Nanobody recognition of a PqqD family chaperone

The target was a PqqD family peptide modification chaperone from Niveispirillum sp. SYP-B3756. All structures and mutation effects described here were inferred from computer predictions, and none was measured.

Target sequence: MFLLQTGAIMTITSETRISQASPPPLFSEVDDEVVMLDVISGCYYNLDPVGSDIWKRLQNVMSVGELCAALQRDYNADAETIQHDVIPWLDQMLERDLIIIIN

Starting nanobody: QVQLQESGGGLVQAGGSLRLSCAASGRTSSLEAMGWFRKAPGKEREFVAAITWGVGSTYYADSVKGRFAFSRDNAKNTVYLQMNSLKPEDTAVYYCVASRRIPVFLGSSGAYDYWGQGTQVTVSS

This is the structural model for those sequences.
């Protein structure tokens, strides 16, 4: 039996700078959750409350390190949890062109 | 609006294998993640594994890495958990879970909107 443990992810380091895509997708907020619509594809995306918080912070450019430190503080999460959960989440957002890397 | 049906549980001796299945039905096109949690008597509900739809990555709790393999069949809206090298401490009710949201903290039960009824896995020593 074979175990596949990795997906297609970009090389992200603590120094990588990210922000919302420009222009951002159309979105609205309902009960602390952001819902986005990609008008070209017709797809919509629903972020959970934590993801919605991250999305709003990324209205301004942040490094991944800065973002992770803020989340660790604000959610009382340890560094291992942040790395295991937040980095793959950022990969999903990058794959969908909802956030971008700023060079 | 999404129904999850687990199958494949049962009794197995330590060192053995089982394959759990979870079929999703209903409004499944909106799902962003599926996964497995387990509940053993006297213990809190524990994250086991998850798969995300976008990147397609799989994630595992440390206690099961290298022994369990999560996979999906998009054509059938079904996910599988292949459990190898089973230990008595793997004994639990295993719940299939799913979310319509793109979850951040995968180990949190609150990240998942839908829960199956559970299937019992019992590993004898």

Residues are numbered sequentially along each chain, not by an antibody scheme. In the starting design, CDR3 residue R101 formed a salt bridge with target E33, I102 paired its backbone with target N46, V104 lay against target V50, I54 and W89, and F105 met target V50, Y75, I82 and D85. From CDR2, T52, V55 and Y59 rested along the target stretch from P88 to E95. E32 of CDR1 paired with target R96, while framework D62 sat near the like-charged target E80.

1. R100G/F105Y, both in CDR3, was strongly disfavored by the calculation. R100 had only grazed target N46, whereas F105 had occupied a largely nonpolar patch. The variant could not be placed reliably, so the cost may have come from burying a hydroxyl, loosening the loop with glycine, or both.

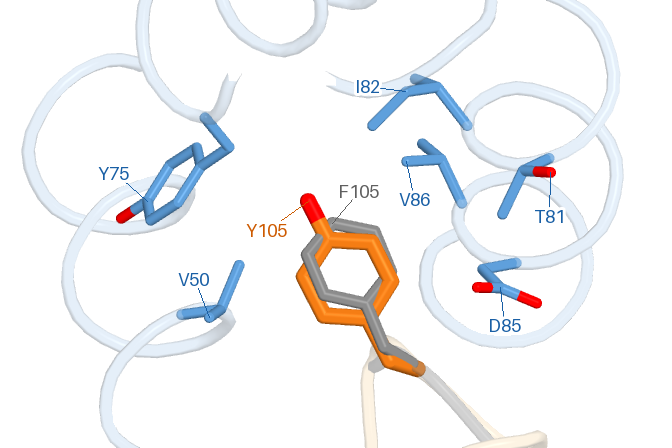
F105Y near target V50, Y75 and I82, with the old side chain gray, the new one orange and target residues blue. Here and below, any dashes link polar atoms that lie close in one sampled model; the text follows the consensus of the predictions, so the two can differ.

2. E32L/F105K was also strongly disfavored, and no dependable binding mode emerged. Leucine could not keep the CDR1 salt bridge to target R96, and lysine put a charge in place of the ring that had covered target V50 and Y75. Either could account for the loss.

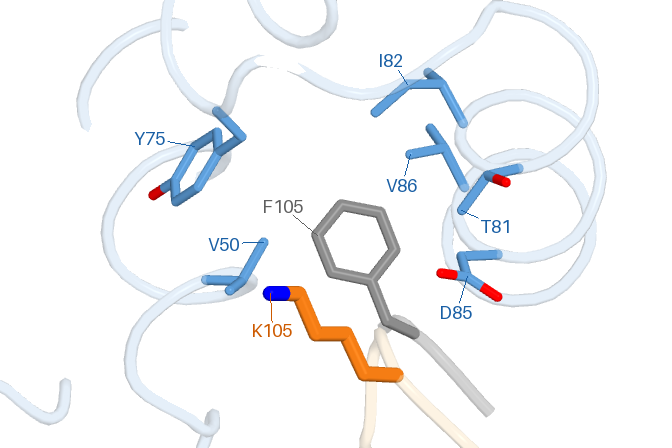
F105K with target V50, Y75, I82 and D85.

3. The calculation disfavored S57R/P103Q. In CDR2, arginine gained a salt bridge to target D91 where serine had lacked a steady partner, while glutamine in CDR3 stayed as marginal a contact as proline had been. The contacts did not explain the decline, though proline may have helped shape the loop.

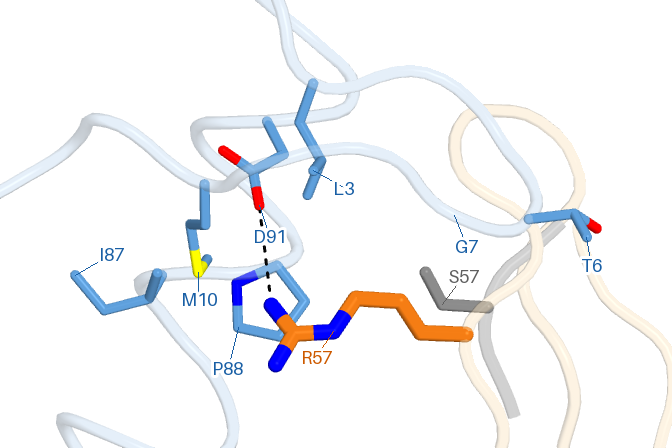
S57R with target I87, P88 and D91.

4. V55W/L106I was strongly favored and became the working design. In CDR2, valine had lain against target D91, Q92 and E95. In a shifted pose, tryptophan spread across target Y45, W89, Q92, M93 and R96, with a backbone hydrogen bond to the last. In CDR3, I106 and I102 gained backbone hydrogen bonds to target D85 and D48, respectively. Binder E32 left target R96 for N46, and binder S57 bonded to target Q92 as T52 and Y59 of CDR2 disengaged. The broad indole plausibly suited this aromatic and methionine surface, although the two mutations were not separated.

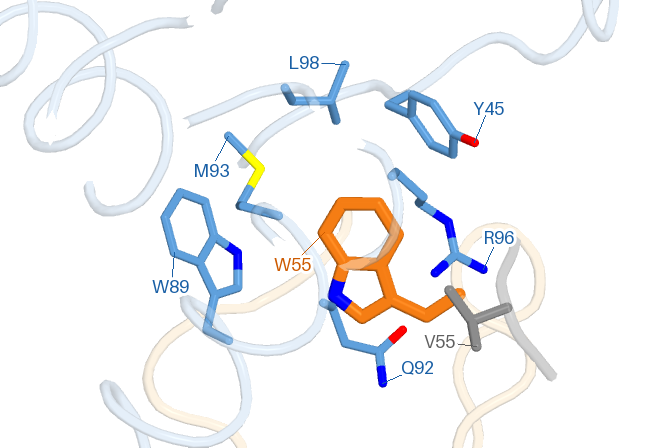
V55W among target Y45, W89, M93 and R96, with the old binder laid onto the new pose.

5. G54P/S57K, both in CDR2, was neither favored nor disfavored and was not kept. Proline settled against target Y45, which glycine had only brushed, but lysine gave up serine's hydrogen bond to target Q92. A small gain and a small loss may have cancelled.

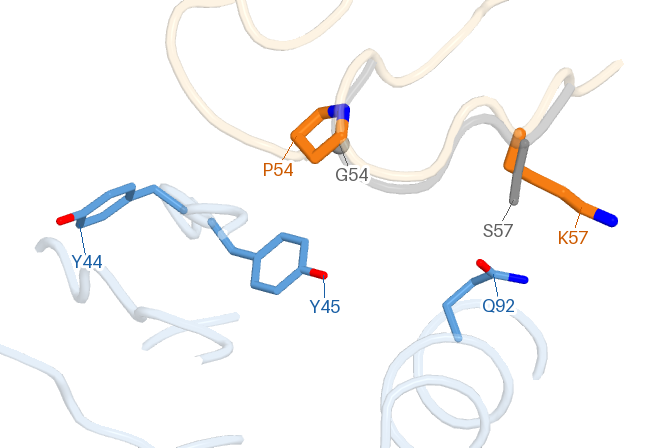
G54P/S57K with target Y44, Y45 and Q92.

6. G54S/R101V was strongly disfavored. Serine added contact with target Y45, but the short, neutral valine lost arginine's salt bridge to target E33 and its contact with L47. Binder R100 took over the pairing with E33, apparently without making up the loss.

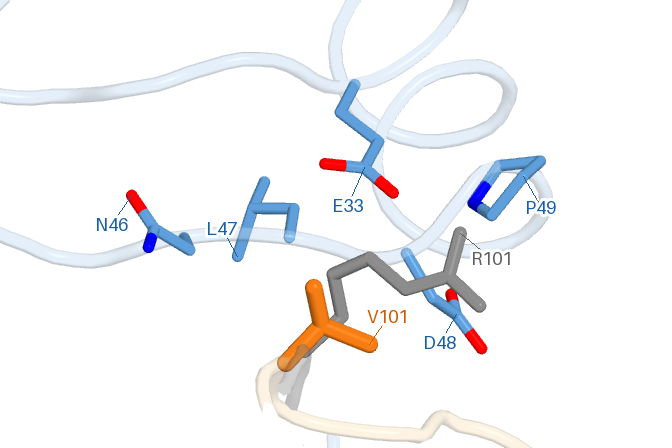
R101V with target E33, N46, L47 and D48.

7. At the same positions, G54W/R101Y was disfavored. Tyrosine preserved arginine's packing but offered target E33 a hydrogen bond in place of a charge pair. The new W54 engaged target Y45 and R96, while binder W55 lost its Y45 contact and its hydrogen bond to R96, suggesting that the adjacent indoles competed for one surface.

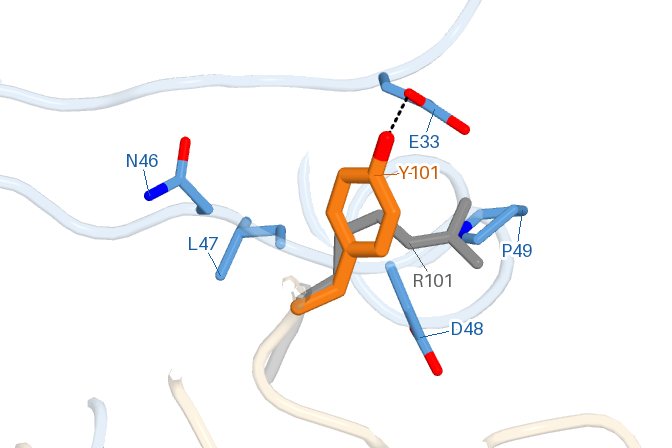
R101Y with target E33, N46, L47 and D48.

8. The calculation strongly disfavored I102F/P103D and found no reliable placement. I102 had paired its backbone with target N46 and D48. A bulkier side chain and the loss of the neighboring proline could have disturbed that pairing, and aspartate may have been repelled by target D48.

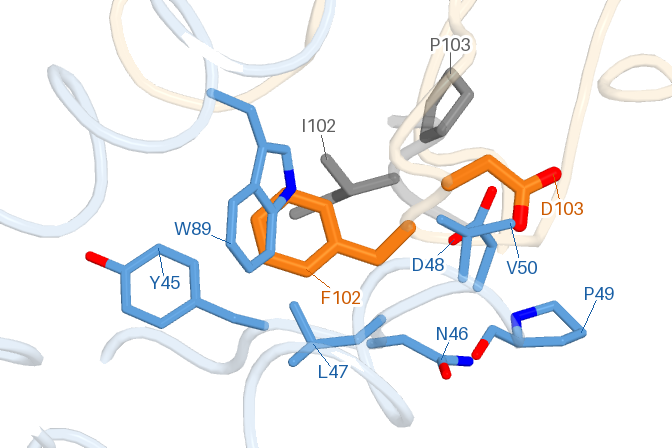
I102F/P103D near target Y45, N46 and D48, with the variant laid onto the earlier design's pose.

9. P103H/I106E was strongly disfavored as well, leaving the pose uncertain. P103 had lightly touched target D48 and W89, and I106 had made a backbone hydrogen bond to target D85. Placing glutamate beside that acid and relaxing CDR3 were both plausible costs.

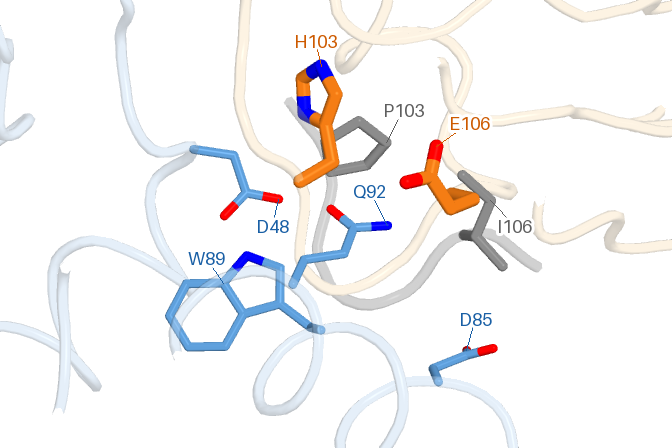
P103H/I106E with target D48, D85 and W89.

10. W55H/V104R was strongly disfavored and gave no trustworthy complex. V104 had fitted among target V50, I54, V86 and W89, a nonpolar pocket probably ill suited to a long, charged side chain. Histidine also offered much less surface than tryptophan in CDR2.

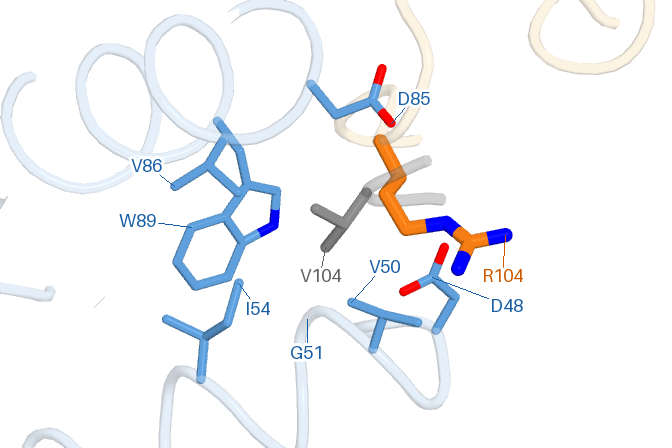
V104R with target V50, I54, V86 and W89.

11. S57R/F105P, too, was strongly disfavored, with no settled pose. The mutations removed the serine that bonded to target Q92 and the ring that rested on target V50, Y75 and I82. Proline may also have distorted the CDR3 backbone.

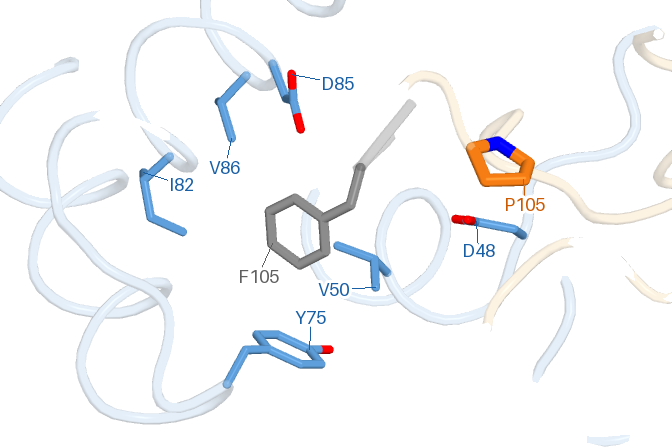
F105P near target V50, Y75 and I82, with the variant laid onto the earlier design's pose.

12. The calculation was essentially indifferent to R101K/I106V, and the working design stood. Lysine lost contact with target N46 and L47 but kept the salt bridge to E33, while V106 lacked the backbone hydrogen bond to target D85. This tolerance suggested that positive charge mattered more at binder position 101 than arginine's exact shape.

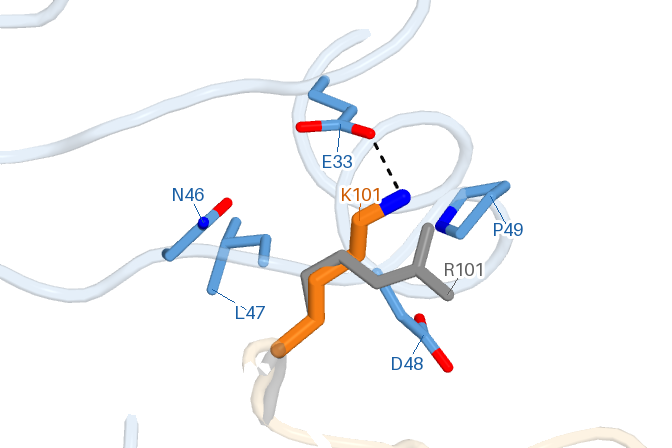
R101K with target E33, N46 and D48.

13. W55V/I102F was strongly disfavored. The restored valine reached only target E95, and contacts resembling those of the starting design returned, including binder E32 with target R96. F102 took up target W89, M93 and R96 but lost the backbone pairing with D48. A ring supplied from CDR3 thus seemed a poor substitute for the CDR2 tryptophan.

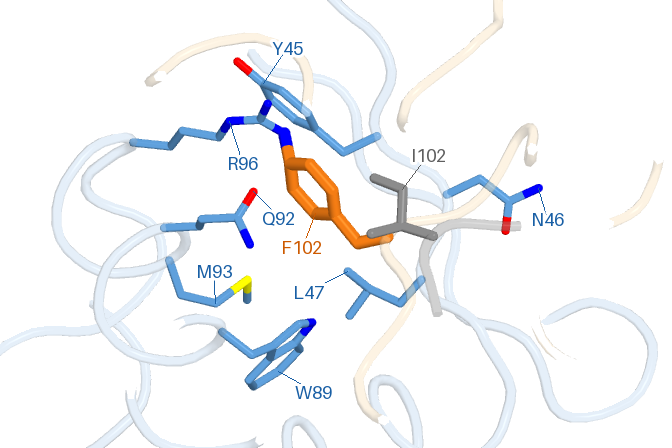
I102F with target L47, W89, M93 and R96.

14. V104T/G107K, both in CDR3, was disfavored. Threonine added hydrogen bonds to target D48 and the G51 backbone but lost valine's contacts with target I54 and V86. Lysine lay against target D85, which glycine had hardly reached, and gained a backbone hydrogen bond there. The new polar contacts apparently did not repay the lost nonpolar packing.

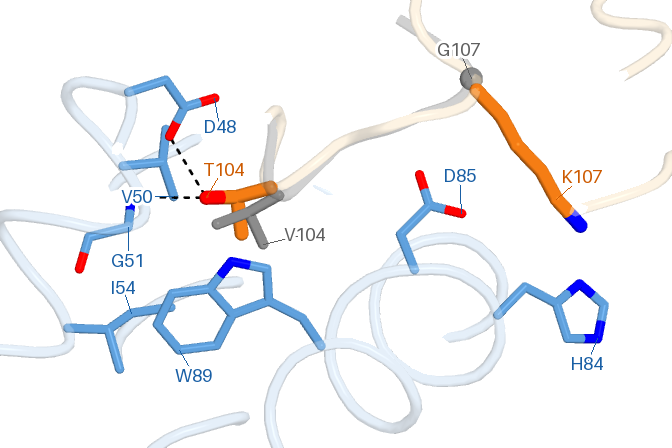
V104T/G107K with target D48, G51, I54 and D85.

15. The calculation strongly disfavored W55Y/R101Q. Tyrosine lay on target Q92 and E95, away from the Y45, W89 and M93 surface that tryptophan had covered. Glutamine reduced the salt bridge with target E33 to a hydrogen bond, and binder I102 lost its backbone bond to target D48. Both mutations probably contributed.

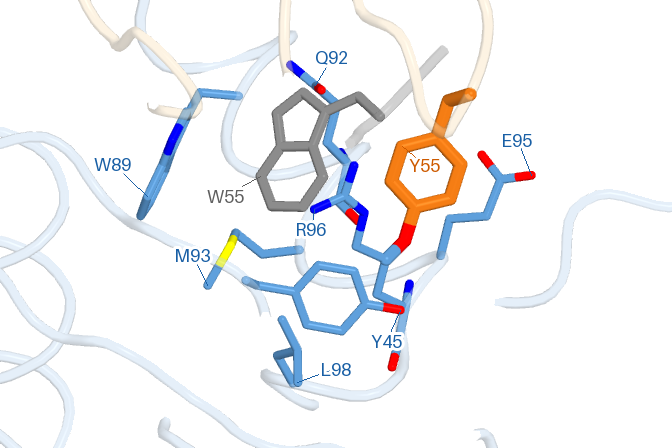
W55Y with target Y45, W89, Q92 and E95.

16. W53L/S108R was favored and was carried into the working design. Neither residue at CDR2 position 53 held a steady target contact. In CDR3, where serine had also lacked one, arginine hydrogen-bonded to the backbone of target Y75 and N76. Its reach and multiple donors offered a likely explanation, though an indirect effect of W53L could not be excluded.

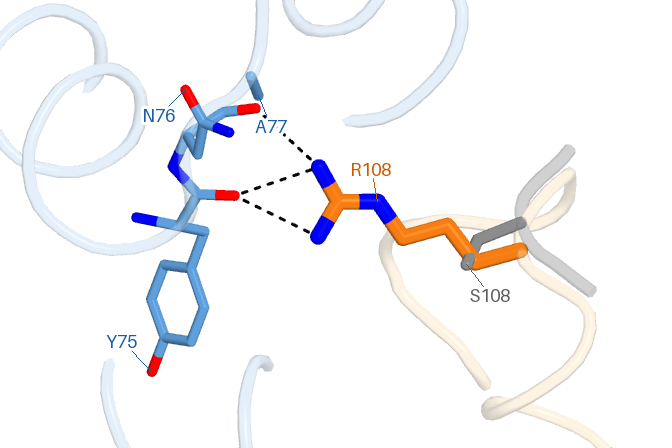
S108R with target Y75, N76 and A77.

17. E32G/F105R was strongly disfavored. Glycine lost the hydrogen bond that E32 now made to the target N46 backbone. Arginine formed a salt bridge with target D85 but abandoned phenylalanine's contacts with V50, Y75, A77, T81, I82 and V86. The pose shifted and binder V104 lost target I54, suggesting that a charge pair could not replace this nonpolar anchor.

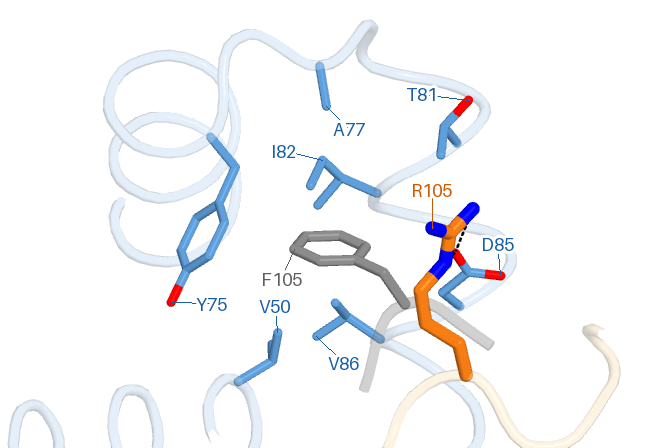
F105R with target V50, Y75, D85 and V86.

18. E32I/R101N was likewise strongly disfavored. Isoleucine exchanged the bond to the target N46 backbone for contact with Y45. Asparagine bonded to target N46 but no longer reached E33, and binder W55 lost target W89. The missing charge pair was again a likely part of the cost.

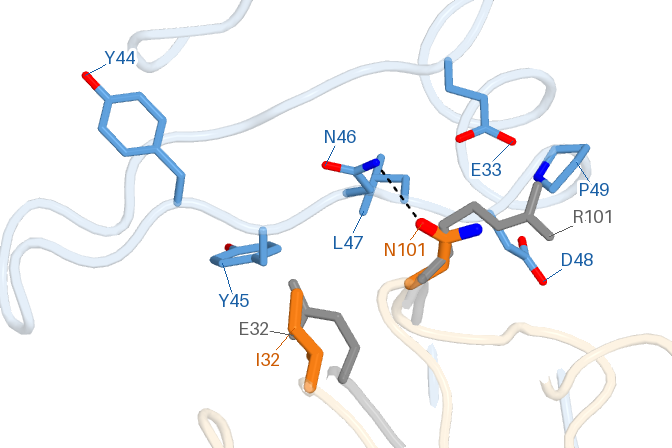
E32I/R101N with target E33, Y45 and N46.

19. E32Q/T52I/G107R was favored by the calculation and became the working design. Glutamine, which can both donate and accept hydrogen bonds, engaged the backbone of target Y44 as well as N46. Replacing glycine, R107 lay along target H84 and D85 and formed a salt bridge with the latter, while CDR2 position 52 still had no steady contact. These gains, with binder D62 no longer near target E80, presumably outweighed the loss of the S57 hydrogen bond to target Q92 and the F105 contact with target I82.

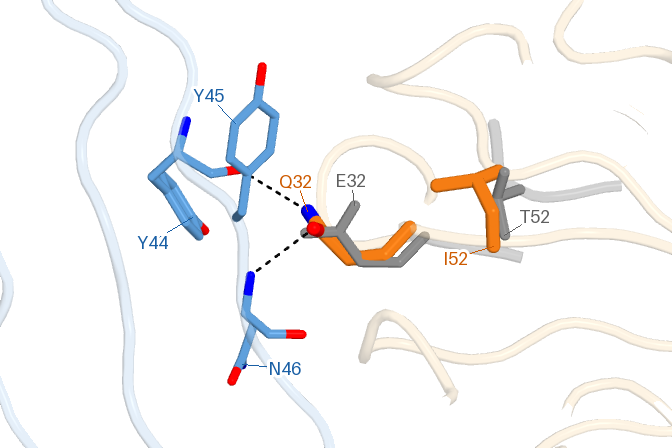
E32Q/T52I with target Y44, Y45 and N46.

The best design overall carried E32Q/T52I/W53L/V55W/L106I/G107R/S108R and was strongly favored over the start, with a confidently predicted interface.

Final nanobody: QVQLQESGGGLVQAGGSLRLSCAASGRTSSLQAMGWFRKAPGKEREFVAAIILGWGSTYYADSVKGRFAFSRDNAKNTVYLQMNSLKPEDTAVYYCVASRRIPVFIRRSGAYDYWGQGTQVTVSS

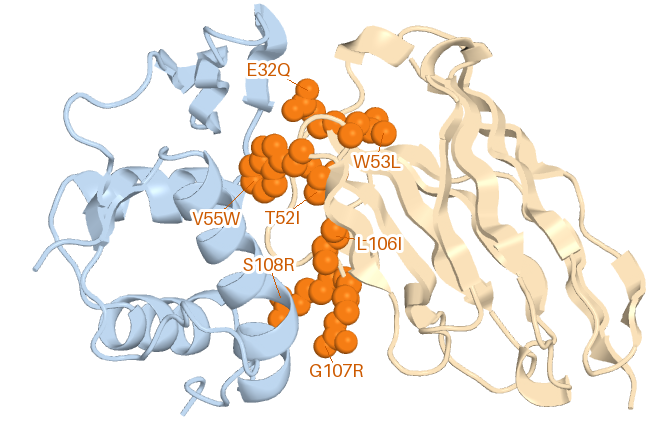
The final complex, with the target pale blue, the binder pale orange and side chains that differ from the start as orange spheres.

Because mutations always came in combination, the preferences of single positions remain inferences. The predictions favored three nonpolar anchors on the binder: tryptophan at 55 against target Y45, W89 and M93, a compact valine at 104 among target V50, I54, V86 and W89, and phenylalanine at 105 against target V50 and Y75. They also favored keeping I102, with its backbone paired to target N46 and D48, and the proline that follows it.

Around this core, the preferred designs had arginine or lysine at 101 for target E33, arginine at 107 for target D85, and side chains able to bond to the target backbone, namely glutamine at 32 and arginine at 108. The predictions argued against smaller residues at binder position 55, polar or charged replacements at 104 and 105, a neutral residue at 101, and changes likely to reshape CDR3. Added hydrogen bonds and salt bridges were favored only when the nonpolar anchors stayed in place.